Engineer: How does a binder cover a strip of oily helical surface while satisfying the charged side chains along its edges? That is the problem at this site on a histidine kinase from Gammaproteobacteria.

The target is: MSVGEICNQEVVVIDRKASVYEAARMMRNHHVGSLVVVDQSSTTPMKPVGIVTDRDLVVEIMAKEVPEEVLTTGDLIAPELLTARESDGIWETIMRMRAMGVRRLPVVNTGGNLSGMLTMDDLLKFLADEFSDIVRLIRREQIRERDLRPPA

The starting minibinder is: QRFEELFPAELEGLSSAEVIERILAYFDRRYGQSSELAELIRQFASQMPGLDPRDIFRVFARFDRRFEALQELERQ

Predicted starting complex, target first:
Amino acid sequence: MSVGEICNQEVVVIDRKASVYEAARMMRNHHVGSLVVVDQSSTTPMKPVGIVTDRDLVVEIMAKEVPEEVLTTGDLIAPELLTARESDGIWETIMRMRAMGVRRLPVVNTGGNLSGMLTMDDLLKFLADEFSDIVRLIRREQIRERDLRPPA
Amino acid sequence: QRFEELFPAELEGLSSAEVIERILAYFDRRYGQSSELAELIRQFASQMPGLDPRDIFRVFARFDRRFEALQELERQ
């Protein structure tokens, strides 16, 4: 089981040169609180370069003394973005997220292009599914043993 | 006290319900009662009735380190 298999592939992206108004519209239209920022003018146009949230927009618009029409998503993102590869192991990735203090992590394919997002909700769902599968297996074994044994 | 220290000998003679109660008490002490992880652990315990007490213990023991890692992530 890998990061690529459990990550959420429904990720909304926006270009780093897009205005903060465009970012807000994308969030509204797609009913999301965050966008993955890409640099579409680069040689790897779907490579994630940042994450912008609705909170970032509110704080930056309210606190900035520059007109909002000149602010881009690129102006709001941190200079470094942590990512995971699709082939990464889930537990190694959890340890890295913990060490770096992040609760969400963009996922990239072998070409470096965005393929998904790994969040706490995805990790909890994975654990729930794994647990349920193990319980189901144990119940099937318990039923089989009962069917093969004579009544006491 | 680590989860593995609830070895099967300490579980001797307990019903499945009693083992579940002890497991929940252990994890409540370790992680508290109000986190997303605590809710997941209660959801897991709700799937256990009817299983052999030793199987219940072994499943939770298998997931103990995973719970710890997720709790540390949740606190961030």

Analyst: It lays its second and third helices along the strip. Residues numbered up to 76 here are the binder's, and higher numbers are the target's. Every structure and outcome is a computed prediction, with no assay behind it.

Engineer: What does Leu73Glu do?

Analyst: It brings a large predicted loss. Leu73, in helix 3, rests against target Met97, Arg98 and Met120, and the variant has no reliable placement. Burying a carboxylate beside methionines is probably costly.

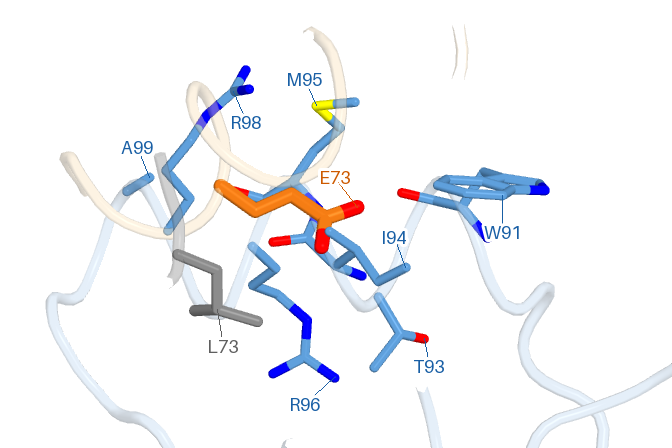
Leu73Glu overlaid on the earlier pose near target Ile94 and Arg98, with the old side chain gray, the new one orange and target residues blue. Each close-up shows one of several predicted models, with close polar atoms joined by dashes; only those that persist from model to model count as bonds in the text.

Engineer: And Gly50Tyr+Leu70Phe+Glu72Ser?

Analyst: Predicted binding is much weaker, and the pose is uncertain. Loop residue Gly50 only grazes the target, but in helix 3 Leu70 fits against Met120, Leu123 and Leu127, and Glu72 pairs with Arg98. Crowding or a lost salt bridge could contribute.

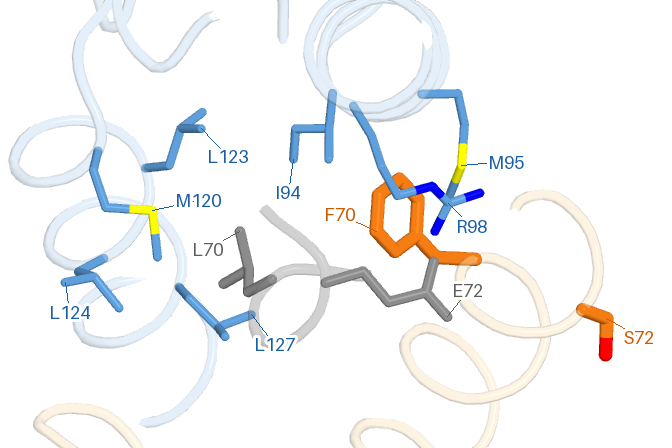
Leu70Phe+Glu72Ser on the earlier pose, near target Arg98, Met120 and Leu127.

Engineer: What about Phe44Ile+Leu51Gln+Arg62Trp+Leu73His?

Analyst: A large predicted loss, with no dependable complex. The substitutions span the interface, from Leu51 on target Arg139, through Phe44 on Phe131 and Arg62 on Ile134, to Leu73 on Met97, so none can be singled out.

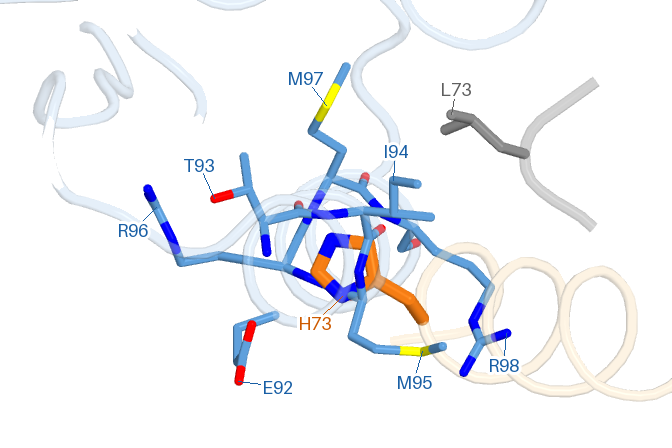
Leu73His on the earlier pose, near target Ile94, Met97 and Arg98.

Engineer: How does Asp55Glu fare?

Analyst: Predicted binding is far weaker. Asp55, early in helix 3, touches target Ile138, while the variant cannot be placed with confidence. That contact doesn't explain why an extra methylene costs so much.

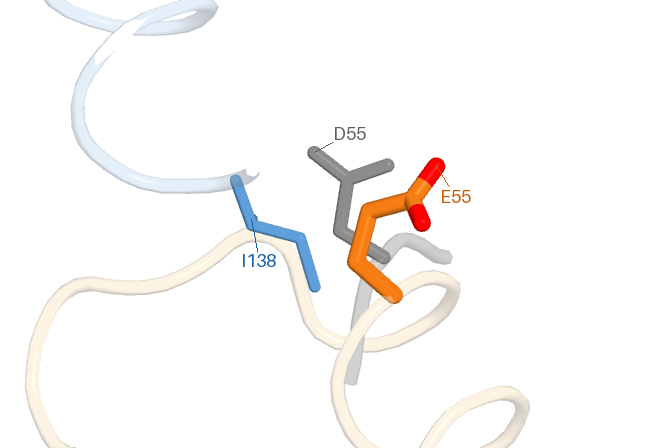
Asp55Glu beside target Ile138.

Engineer: And Ala38Ser+Phe44Val+Phe60Asn?

Analyst: The predicted loss is large, leaving no clear pose. Ala38 has no lasting target contact, but Phe44 in helix 2 and Phe60 in helix 3 both meet target Phe131. Smaller or polar replacements may leave that ring poorly covered.

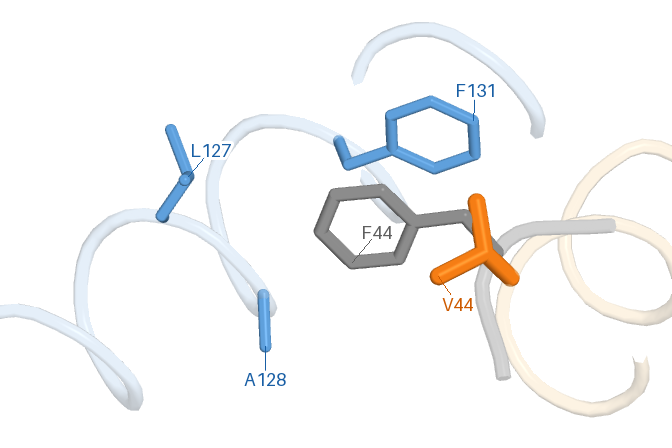
Phe44Val on the earlier pose, near target Leu127, Ala128 and Phe131.

Engineer: What comes of Phe60Val+Phe63Tyr+Arg66Gly?

Analyst: Much weaker predicted binding, without a trustworthy pose. Both phenylalanines contact target Phe131, and Arg66 lies on Trp91 and Leu127 while pairing with Glu130. Lost packing, a buried hydroxyl or a helix loosened by glycine could each matter.

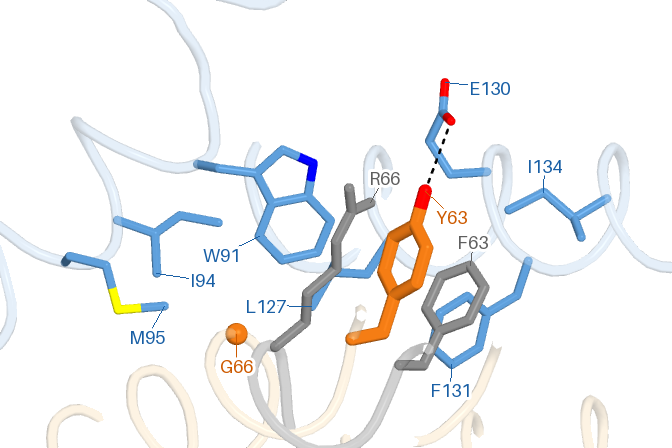
Phe63Tyr+Arg66Gly near target Trp91, Leu127, Glu130 and Phe131.

Engineer: And Met48Arg+Phe60Tyr+Arg66Thr+Glu72Tyr?

Analyst: This too is a large predicted loss, with the placement unresolved. It puts charge where Met48 meets target Phe131 and Val135, adds a hydroxyl at position 60, and removes the salt-bridge partners of Glu130 and Arg98. These effects can't be separated.

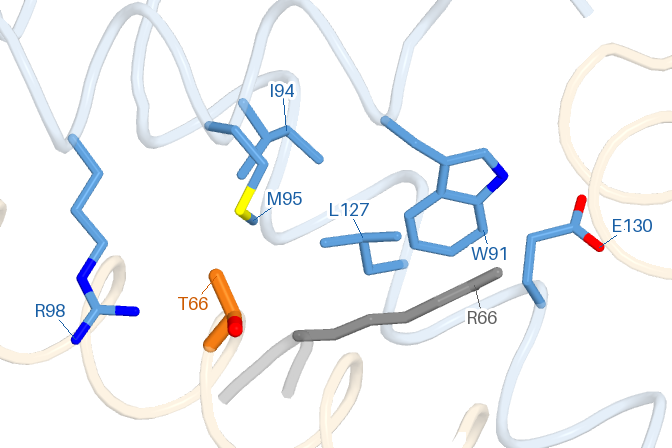
Arg66Thr near target Trp91, Leu127 and Glu130.

Engineer: What does Leu40Asp do?

Analyst: Predicted binding falls sharply. Leu40, in helix 2, covers target Leu127 and Ala128, and the variant finds no convincing pose. That nonpolar patch presumably cannot repay an aspartate for shedding its water.

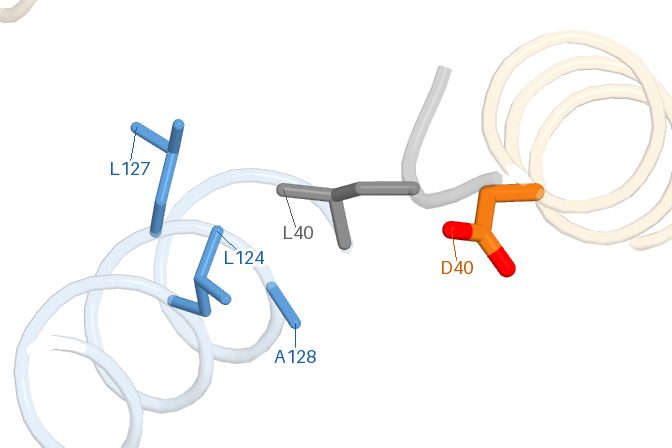
Leu40Asp on the earlier pose, near target Leu124, Leu127 and Ala128.

Engineer: How about Gly50Asn+Asp55Phe+Arg66His?

Analyst: The predicted loss is large and the geometry uncertain. Histidine may not reach target Glu130 as Arg66 does, though the altered loop or the bulk added beside Ile138 could also be responsible.

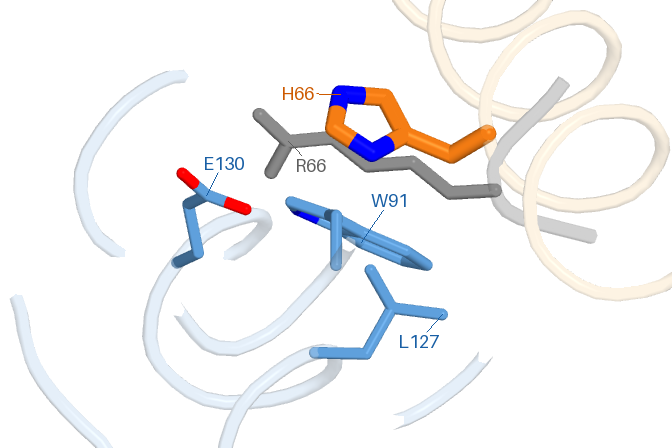
Arg66His on the earlier pose, near target Trp91, Leu127 and Glu130.

Engineer: And Leu73Ile?

Analyst: It gives a predicted gain and becomes the working design. Isoleucine keeps leucine's contacts with target Met97, Arg98 and Met120 and adds Ile94, while binder Glu74 gains a backbone hydrogen bond with Arg103. The two side chains are nonpolar isomers, so shape is the likely reason: branching nearer the backbone seems to suit this patch.

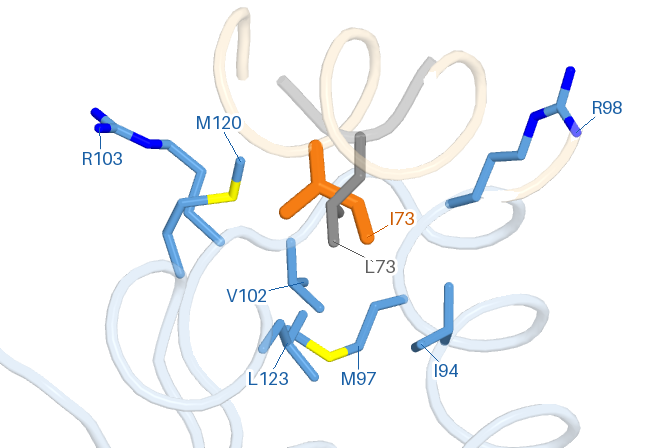
Leu73Ile among target Ile94, Met97, Arg98 and Met120.

Engineer: What about Glu36Arg+Asp52Arg+Arg62Tyr+Ala69Ile?

Analyst: Predicted binding is stronger, and all four join the working design. In helix 2, Glu36 sits near the like charge of target Asp121, whereas Arg36 forms a salt bridge with it. In the loop, Asp52 only brushes Gln142, but Arg52 lies against it, makes a backbone hydrogen bond with it and pairs with Glu145. In helix 3, Tyr62 keeps the Ile134 contact, and Ile69 reaches Met95 and Arg98 where alanine makes little contact.

Better charge matching and fuller packing plausibly help, although both new arginines approach target arginines and binder Phe60 leaves Phe131. No single substitution can take the credit.

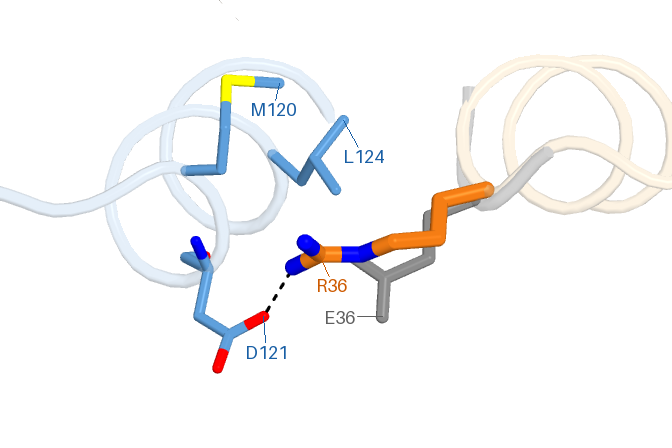
Glu36Arg near target Met120, Asp121 and Leu124.

Engineer: How does Arg66Lys fare?

Analyst: Predicted binding is about the same, so Arg66 stays. Lysine also lies on target Trp91 and Leu127 and pairs with Glu130, suggesting that either long, positive side chain serves.

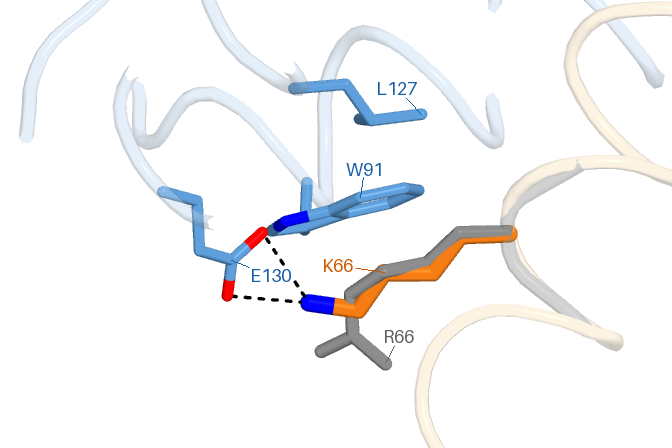
Arg66Lys beside target Trp91, Leu127 and Glu130.

Engineer: And Glu74Asp?

Analyst: There is no appreciable predicted change. Near the end of helix 3, aspartate keeps the contact with target Met120 and the backbone hydrogen bond with Arg103. It adds a salt bridge to Arg103 without evident benefit, and Glu74 remains.

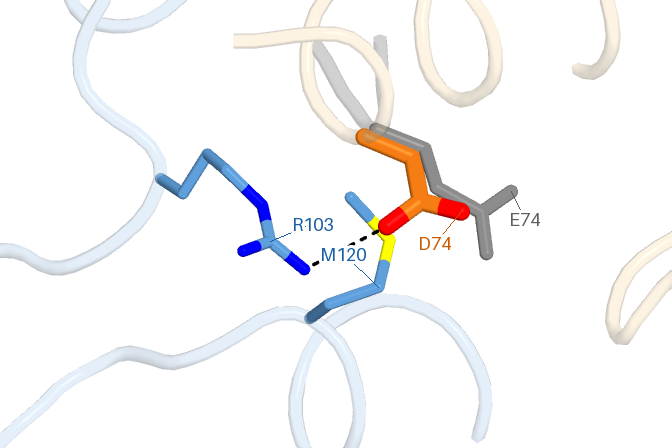
Glu74Asp beside target Arg103 and Met120.

Engineer: What comes of Pro49Ala+Arg52Phe+Glu72Gln?

Analyst: Predicted binding holds level, and the working design stands. The loop's backbone hydrogen bonds with target Arg139 and Gln142 survive. The salt bridges to Glu145 and Arg98 go, but Gln72 hydrogen-bonds to Arg98 and binder Gln76 gains bonds to the target backbone, perhaps compensating.

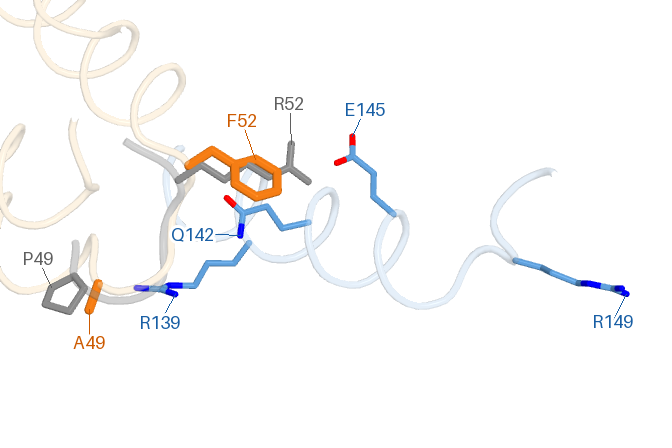
Pro49Ala+Arg52Phe near target Arg139, Gln142 and Glu145.

Engineer: What does Glu72Asp do?

Analyst: It is neutral in the predictions and isn't adopted on its own. The shorter acid still pairs with target Arg98, while binder Arg52 loses its packing against Gln142 and Glu74 its backbone bond with Arg103.

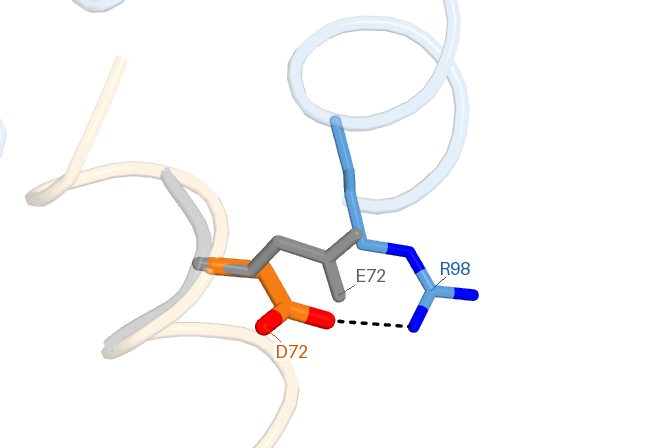
Glu72Asp beside target Arg98.

Engineer: And Phe44Ile+Leu51Met+Arg54Ala+Ile73Val?

Analyst: A predicted loss, so it is set aside. Position 44 gives up target Leu127, position 51 keeps Ile138 but loses Val135 and Arg139, and Val73 no longer reaches Ile94. Position 54 has no stable contact either way. Thinner packing may outweigh the new contacts elsewhere.

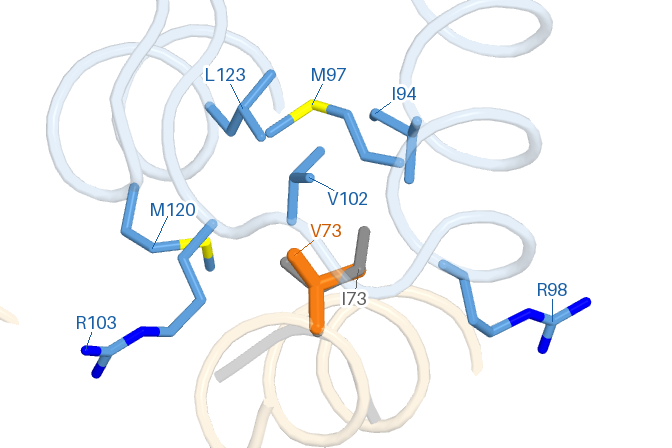
Ile73Val among target Ile94, Met97, Arg98 and Met120.

Engineer: How about Phe44Val+Leu51Ser+Arg66Val?

Analyst: Predicted binding is far weaker than the working design's. Val44 retains only target Phe131, Ser51 scarcely reaches the surface, and Val66 keeps Trp91 and Leu127 but cannot pair with Glu130. Binder Gln47 and Met48 also leave Phe131. Shortening all three side chains together probably uncovers too much of the strip.

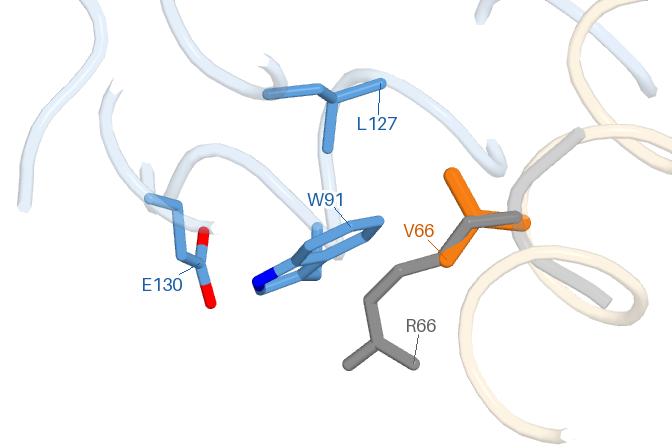
Arg66Val near target Trp91, Leu127 and Glu130.

Engineer: And Leu37Met+Phe44Leu+Glu72Asp?

Analyst: This is a predicted gain, and all three are carried forward. Met37, like leucine, only skims target Leu124, and Asp72 keeps the Arg98 salt bridge. Leu44 holds Ala128 and Phe131 but releases Leu127. Binder Phe60 and Phe67 now meet Phe131, although Leu40 leaves Leu127 and Ala128. Since Glu72Asp alone is neutral, the helix 2 substitutions may be letting the binder repack around Phe131, but neither is isolated.

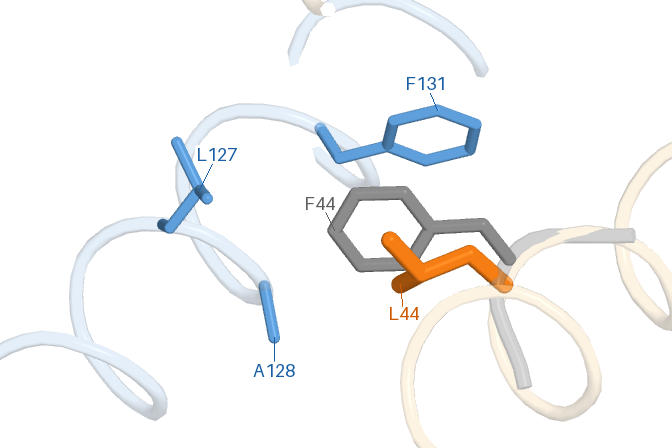
Phe44Leu beside target Leu127, Ala128 and Phe131.

Engineer: What about Gln47Tyr?

Analyst: Predicted binding is essentially unchanged, so Gln47 stays in helix 2. Tyrosine trades the hydrogen bond and packing with target Ser132 for contact with Phe131, keeping the backbone bond with Arg139, while binder Arg66 regains its pairing with Glu130. The exchange appears even.

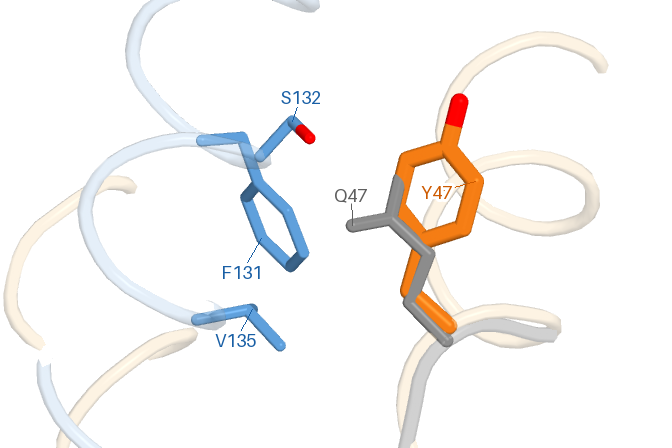
Gln47Tyr near target Phe131, Ser132 and Val135.

Engineer: Which design comes out best overall?

Analyst: The one carrying Glu36Arg+Leu37Met+Phe44Leu+Asp52Arg+Arg62Tyr+Ala69Ile+Glu72Asp+Leu73Ile. Its predicted binding is far stronger than the starting design's, and its interface is confidently modelled.

Its sequence is: QRFEELFPAELEGLSSAEVIERILAYFDRRYGQSSRMAELIRQLASQMPGLRPRDIFRVFAYFDRRFEILQDIERQ

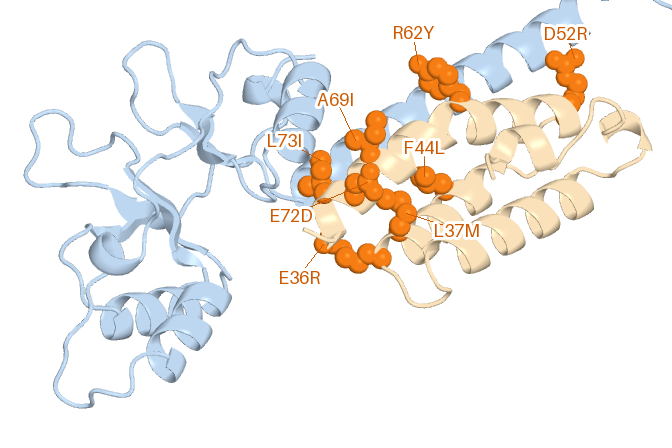
The final complex, with the target pale blue, the binder pale orange and side chains that differ from the start as orange spheres.

Engineer: So what does this target want from a binder?

Analyst: The predictions favor a continuous nonpolar face. Binder Leu44, Met48, Val59, Phe60, Phe63 and Phe67 surround target Phe131, and Leu40 covers Leu124. Ile69, Leu70 and Ile73 fill the region around target Ile94, Met95 and Met120, with isoleucine at 73 the only substitution to give a predicted gain alone.

Along the edges, they favor a design with complementary charges: arginines at 36 and 52 facing target Asp121 and Glu145, and an acid at 72 facing Arg98. These edges allow some latitude, since neutral residues at 52 and 72 are tolerated in one variant, either acid serves at 72 or 74, and arginine or lysine serves at 66.

They disfavor acids at 40 and 73, glutamate in place of Asp55, and combinations that shrink several packing side chains or add polarity around target Phe131.